Reshaping a nanobody against an acyl carrier protein

The target is acyl carrier protein from Tsukamurella: MEESIREIVARHGRLTRAISEVAGGDDLYSLGLTSHAAVNVMLAIEDRFAIEFPDSDMSKNTFGTMDSIVATVHRLAG

The starting nanobody, numbered sequentially along its chain: QVQLQESGGGLVQAGGSLRLSCAASGTISRIRLYGWYRQAPGKERELVAGIRSSGRTFYADSVKSRFTISRDNAKNTVYLQMNSLKPEDTAVYYCAAYFDTDDLSIYWGQGTQVTVSS

Co-folded model of the target and the binder:
């Protein structure tokens, strides 16, 4: 799960750093994630895991770190 | 191959209302999500509201309850109703369309200026 999400963030997140250098708690917005790129990351995750983010998980905080993304997807896919 | 045309921007006093429109043309059947974004001078473009092809909507916390996104499928037009406007809502507002493709292409309109005076 986490490896697939990291691949998606690397492909669509337009980060200033290689995904291998991103720790789980690093602030993705400080690393270059924009709000429109975060929506692309969300859409790619939805396709990959066959889930749909509810409105309550569509917050900026959800996409703030790799840890928060993975925790959210784990909860929605479960 | 999508064109997005925004309209409805302008100058309004605080507490006032505006309705923005975004007319879509081209290969619109492939659009899975429309978004409204805004960008104030010196700031990053930020999400305001979105509407999925299913009709489900979502909003940034800063505009929740004041702004309403909707669409008219017959006119291929997305609207942003903005009520109780504040000076901090001043920005260029952009319509965006997200395509149902492997690369998740985003198409942008030209933007429309909204200025809220105190």
């Amino acid at each position: 799960m986490e490896e697939s999400i990291r691949e998606i963030v690397a492909r669509h997140g337009r980060l200033t750093r290689a995904i291998s250098e991103v720790a789980g708690g690093d602030d993705l917005y400080s690393l270059g994630l924009t709000s429109h790129a975060a929506v692309n990351v969300m859409l790619a995750i939805e396709d990959r895991f066959a889930i749909e983010f509810p409105d309550s998980d569509m917050s900026k905080n959800t996409f703030g770190t790799m840890d928060s993304i993975v925790a959210t997807v784990h909860r929605l896919a479960g | 191959q999508v064109q997005l045309q925004e309209s409805g921007g302008g100058l309004v006093q605080a507490g006032g209302s505006l309705r923005l429109s975004c007319a879509a043309s081209g290969t619109i059947s492939r659009i899975r999500l429309y978004g409204w974004y805004r960008q104030a001078p010196g700031k990053e473009r930020e999400l305001v509201a979105g509407i999925r092809s299913s009709g489900r909507t979502f909003y940034a916390d800063s505009v929740k309850s004041r702004f309403t996104i909707s669409r008219d499928n017959a006119k291929n037009t997305v609207y942003l109703q903005m009520n109780s406007l504040k000076p901090e809502d001043t920005a260029v507002y952009y319509c965006a369309a997200y395509f149902d493709t492997d690369d998740l292409s985003i198409y942008w309109g030209q933007g429309t200026q909204v200025t809220v005076s105190s």

All structures and outcomes here were computed, not measured, with each effect judged by comparing predicted interfaces.

The first variant made the replacements R52S and Y98N. In CDR2, R52 formed salt bridges with target E46 and E52. In CDR3, Y98 lay against target V39, N40 and L43 and hydrogen-bonded to the backbone of H36. The variant ranked lower than the starting design. Its binding pose was uncertain, though losing both a charge and a broad ring offers a plausible explanation.

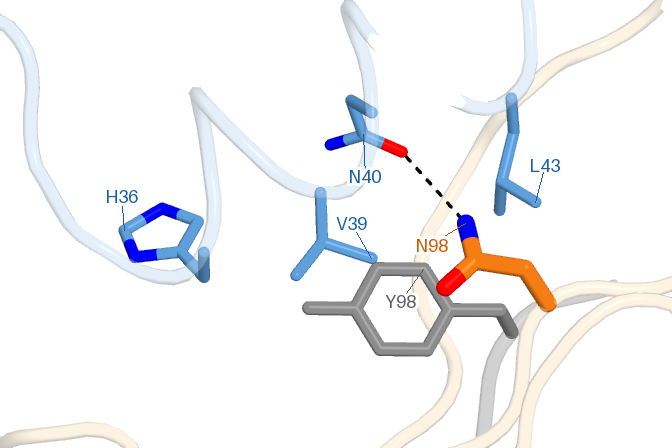
Y98N beside target H36, V39, N40 and L43, with the old side chain gray, the new one orange and target residues blue. Dashes in these pictures mark polar contacts in a single prediction; only those that persist from model to model count as bonds in the text.

Next came R56Y, Y98M and D103S. Besides changing Y98 again, these replaced a CDR2 arginine paired with target E52 and D55, and a CDR3 aspartate that grazed target H12. The result was a large predicted loss, with no reliable placement on the target. Tyrosine lacks arginine's charge and methionine lacks tyrosine's hydroxyl, so either may have contributed.

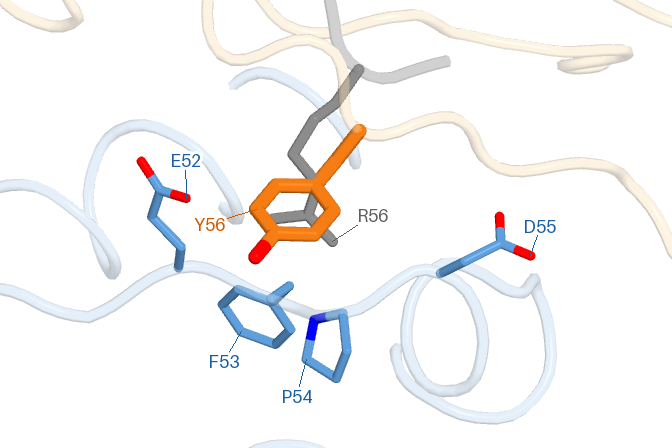
R56Y near target E52, F53, P54 and D55.

Another variant combined F58W, L104Y and I106Q. F58, in CDR2, rested on target M58. In CDR3, L104 touched target H12, N40 and A44, and I106 touched target H36 and N40. This one ranked far lower. Without a trustworthy pose, the effects of larger rings and a more polar position 106 could not be separated.

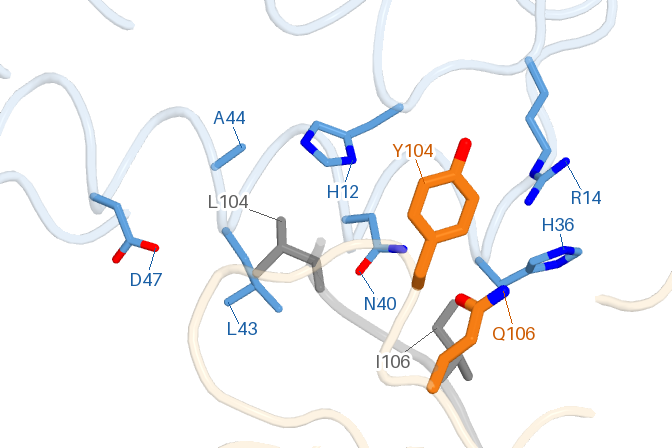
L104Y and I106Q laid onto the earlier design's pose, near target H12, H36, N40, L43 and D47.

Y98H, D102Y and L104Y all fell in CDR3. Y98 and L104 both met the target around N40, while D102 only brushed target H12. Together they brought a predicted gain and became the current lead. H98 lay against target H36, V39 and L43 and hydrogen-bonded to N40. Y104 kept leucine's contacts, including a backbone hydrogen bond to target N40, while reaching L43 and hydrogen-bonding to D47. Y102 remained peripheral. Elsewhere, the nanobody's R32 gained a salt bridge to target E46, and its R52 lost the one to target E52. Rings with polar groups probably suit this partly greasy, partly polar surface, though no single replacement can take the credit.

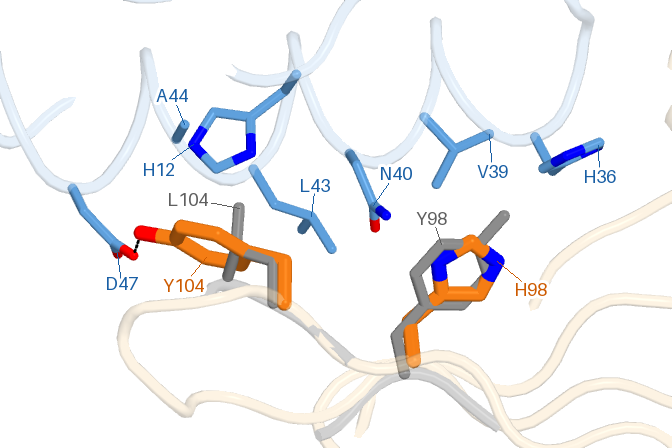
L104Y and Y98H among target H12, H36, V39, N40, L43 and D47.

R32Q, R56W and Y104T were then made on that lead. R32, in CDR1, touched target L43 and paired with E46 and D47; R56 paired with target E52 and D55; and Y104 stretched from target H12 to D47. The ranking fell steeply. Q32 and W56 only skimmed the target, and T104 held on to target H12 alone. A new salt bridge from nanobody K64 to target D55 evidently could not offset the lost charges and packing.

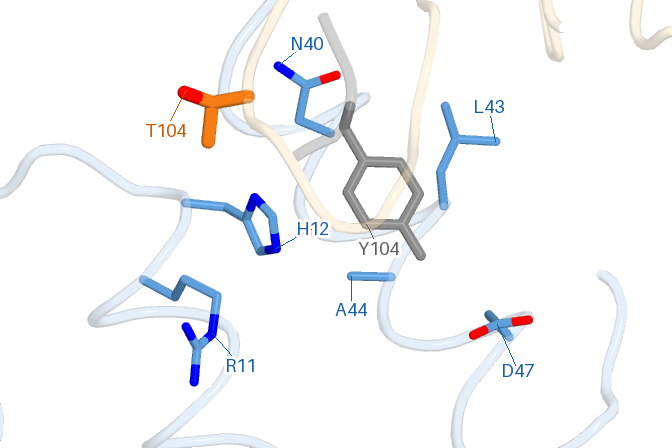
Y104T near target H12, N40, L43, A44 and D47.

The following variant carried T57R, F58L and I106Y. T57, in CDR2, had marginal contact with target D55, F58 covered target M58, and I106 sat against target H36 and N40. It ranked below the current lead. R57 formed no salt bridge, Y106 touched the same residues as isoleucine, and L58 lost target M58, merely grazing M42 and D55. Aromatic rings pack well against methionine, so losing F58 is a likely cause.

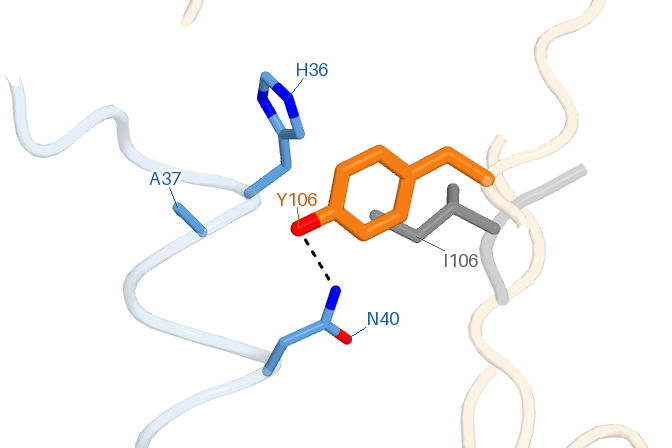
I106Y beside target H36, A37 and N40.

H98L was tested alone, replacing the histidine that touched target H36, V39 and L43 and hydrogen-bonded to N40. The predicted loss was large. Leucine kept the greasy contacts with target V39 and L43 but lost H36 and N40. Hydrophobic bulk therefore seems insufficient here. A ring that can also hydrogen-bond would explain why designs with histidine or tyrosine fared better than those with leucine, methionine or asparagine.

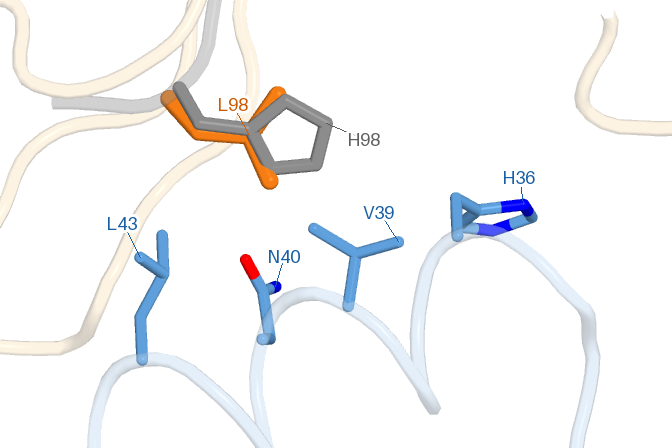
H98L beside target H36, V39, N40 and L43.

L33R, T57M and Y104R changed a CDR1 leucine resting on target V39, the threonine near target D55, and the tyrosine lying across target N40, L43 and A44. The variant ranked far lower, and its pose was unresolved. Charged side chains may have been costly against the hydrophobic surface around target V39 and L43.

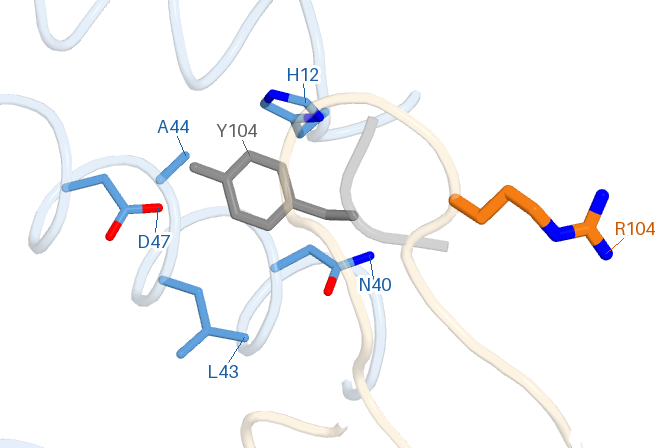
Y104R laid onto the earlier design's pose, near target H12, N40, L43, A44 and D47.

R32K, L33I and I106T came next. R32 paired with target E46 and D47, L33 touched target V39, and I106 touched target H36 and N40. This combination produced a large predicted loss. The replacements were chemically modest, and with no dependable pose the contacts could not explain it.

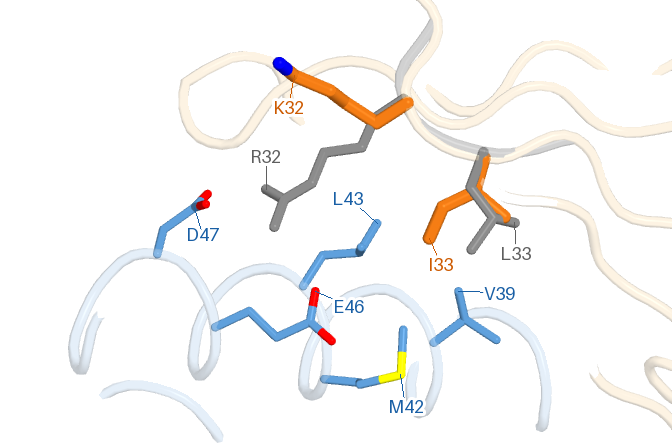
R32K and L33I laid onto the earlier design's pose, near target V39, L43, E46 and D47.

R32I and Y104L replaced the arginine and tyrosine that both reached target L43 and D47. The ranking was essentially unchanged, and the current lead stayed. I32 kept target L43, while L104 kept H12, N40, L43 and the backbone hydrogen bond. Nanobody L33 and L47 added packing, and its R52 regained the salt bridge to target E52. These gains may have compensated, but the bonds to target D47 appeared dispensable in this setting.

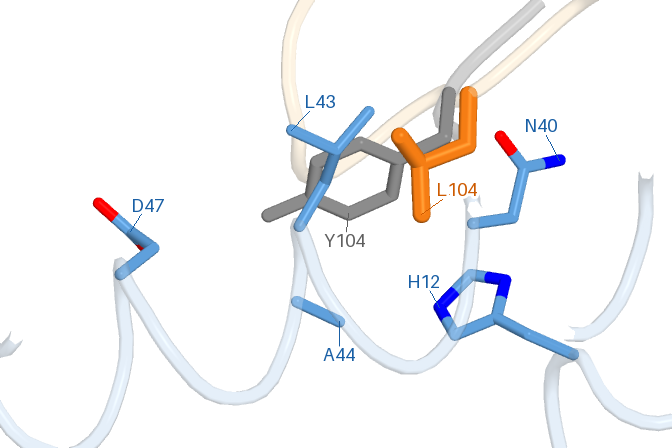
Y104L near target H12, N40, L43, A44 and D47.

L33I was then paired with T101S. L33 lay on target V39, while T101, in CDR3, had no lasting contact. The pair ranked higher and was carried forward. I33 shifted to target L43, which nanobody H98 no longer touched, and S101 stayed clear of the target. The branched isoleucine may fit this hydrophobic patch better, though a change in the CDR3 loop could also be responsible.

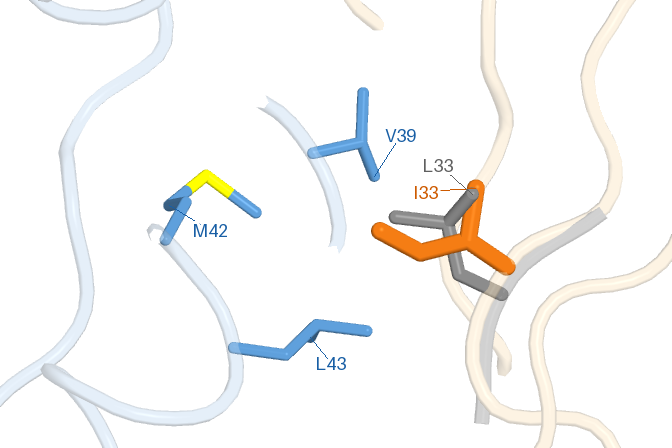
L33I near target V39, M42 and L43.

S105A, on its own, changed a CDR3 serine with no steady hold on the target. It gave a predicted gain and joined the current lead. Alanine made no lasting contact either, so any benefit was presumably indirect, perhaps through the positioning of its neighbors Y104 and I106.

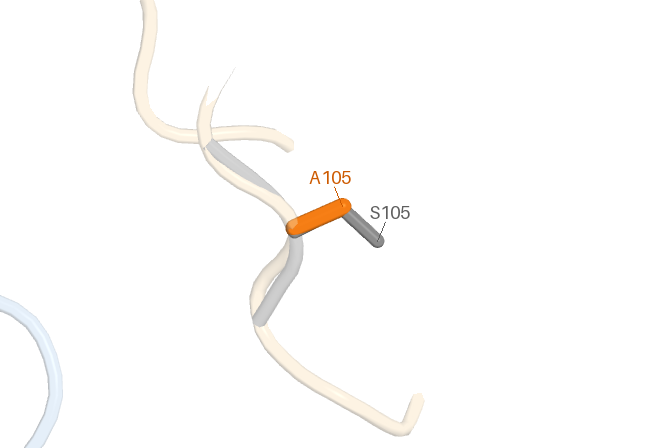
S105A, with no target residue close enough to be drawn.

R52Y and R56H replaced the CDR2 arginines. R52 now paired with target E46, touched E52 and M58, and hydrogen-bonded to the backbone of F53, while R56 paired with target E52 and D55. The variant ranked lower. Y52 hydrogen-bonded to target E46 and H56 to target E52, but the salt bridges were gone. Neutral hydrogen bonds seem a poor substitute for positive charge on this acidic patch.

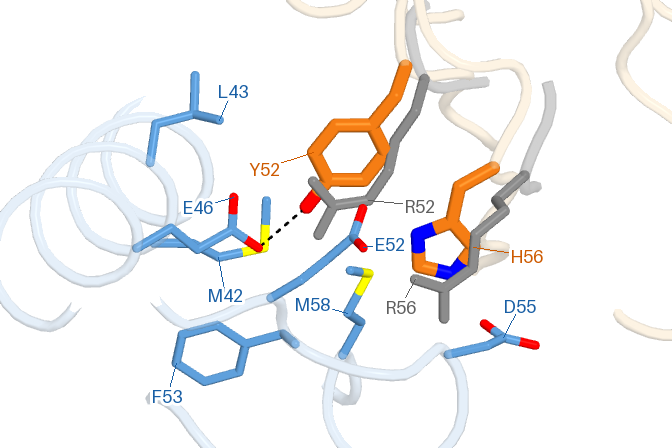
R52Y and R56H near target E46, E52, F53, D55 and M58.

R32Y and R52I replaced the arginines on either side of target E46, with R32 also reaching target L43 and D47. A predicted loss followed. Y32 kept only target L43, and I52 made no lasting contact. Nanobody R56 picked up target E46, but I33 lost target L43 and Y104 lost its hydrogen bond to target D47. Since an earlier variant had tolerated losing R32, position 52 is the likelier culprit.

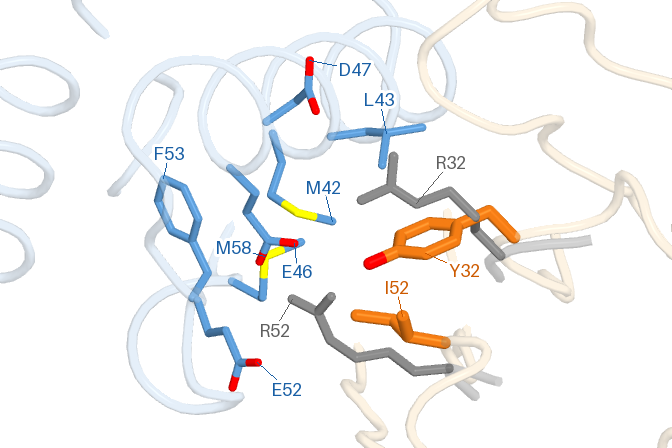
R52I and R32Y near target L43, E46, D47, E52 and F53.

F58W and Y104W enlarged the ring on target M58 and the ring spanning target H12 to D47. The design dropped far below the current lead and had no credible pose. Tryptophan may be too bulky at either site. Both variants containing F58W fared badly, but neither tested it alone.

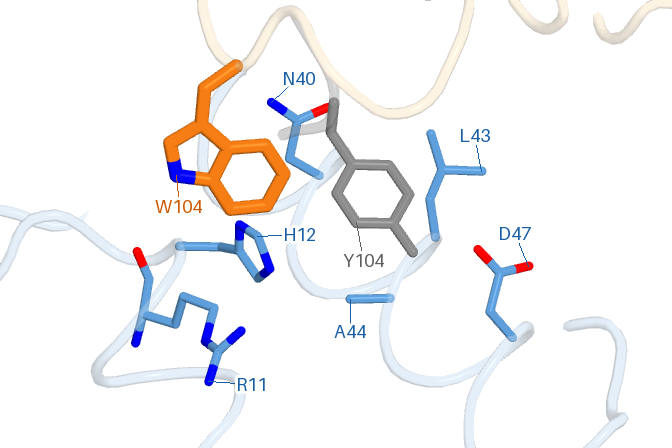
Y104W laid onto the earlier design's pose, near target H12, N40, L43, A44 and D47.

R30S, in CDR1, and F99T, in CDR3, replaced residues that made no persistent target contact. This variant ranked higher and became the current lead. Neither new residue engaged the target, and nanobody R32 lost its salt bridge to target E46. The contacts do not explain the gain, although smaller side chains might let the loops settle differently.

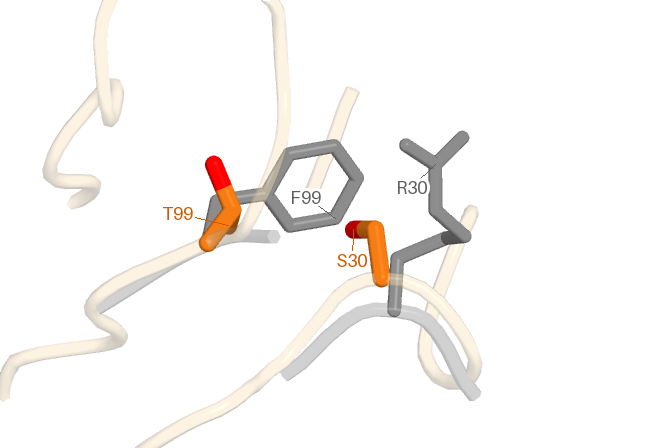
R30S and F99T, with no target residue close enough to be drawn.

I31V shortened a CDR1 residue with no regular target contact, and I106T changed the isoleucine against target H36 and N40. The variant ranked about level with the current lead and was not kept. V31 stayed out of contact, while T106 traded packing for a hydrogen bond to target N40, apparently a fair exchange on this polar spot. Nanobody R32 also regained target E46, and D103 settled against target R11 and H12.

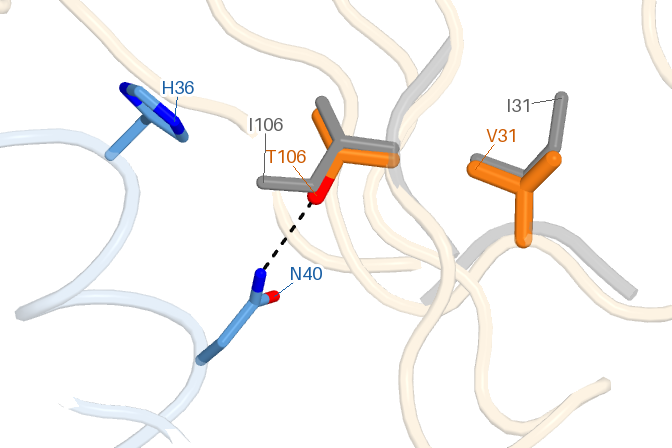
I106T and I31V, with target H36 and N40.

D103G and Y104D replaced an aspartate that now formed a salt bridge with target R11 and the tyrosine covering target H12, N40, L43, A44 and D47. The outcome was a predicted loss. G103 lost contact, D104 touched and hydrogen-bonded to target H12 alone, and nanobody I106 slipped off target N40. A short acid probably cannot cover this surface and may be repelled by target D47, though the lost salt bridge could also matter.

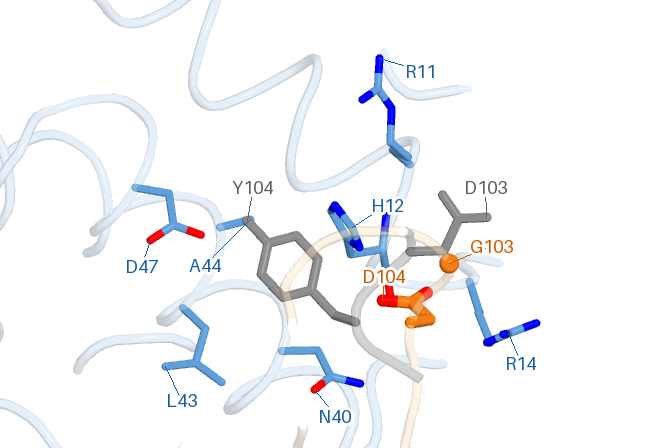
Y104D and D103G near target R11, H12, N40, L43 and D47.

The best design overall carried R30S, L33I, Y98H, F99T, T101S, D102Y, L104Y and S105A. It ranked far higher than the start, with a confidently predicted interface.

Its sequence: QVQLQESGGGLVQAGGSLRLSCAASGTISSIRIYGWYRQAPGKERELVAGIRSSGRTFYADSVKSRFTISRDNAKNTVYLQMNSLKPEDTAVYYCAAHTDSYDYAIYWGQGTQVTVSS

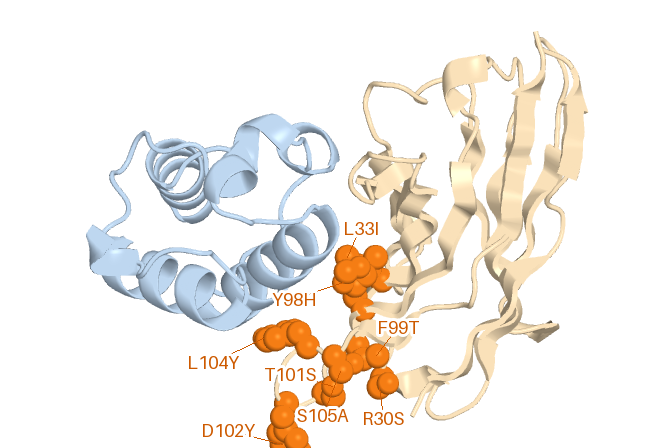
The final complex, with the target pale blue, the nanobody pale orange and side chains that differ from the start as orange spheres.

The predictions favor a binder that covers the target's helical surface from H36 to D47 with a mix of packing and hydrogen bonds. Nanobody position 98 is best served by a polar ring, with histidine reaching target H36, V39 and N40. Position 104 suits tyrosine or leucine, lying across target H12, N40 and L43. Isoleucine fits at 33, and 106 accepts isoleucine or, in one setting, threonine. Framework residues Y37, R45, L47 and W108 hold target S35 and H36, though they were never varied.

On the acidic side, the predictions favor arginines at nanobody positions 52 and 56, facing target E46, E52 and D55, with phenylalanine at 58 against target M58. The charge at nanobody position 32 appears more negotiable, and small residues did well at the noncontacting positions 30, 99, 101 and 105. The clearest thing to avoid is leucine at 98. Evidence from combined replacements also argues against removing the CDR2 arginines, putting short polar or charged residues at 104, and introducing tryptophan at 58 or 104.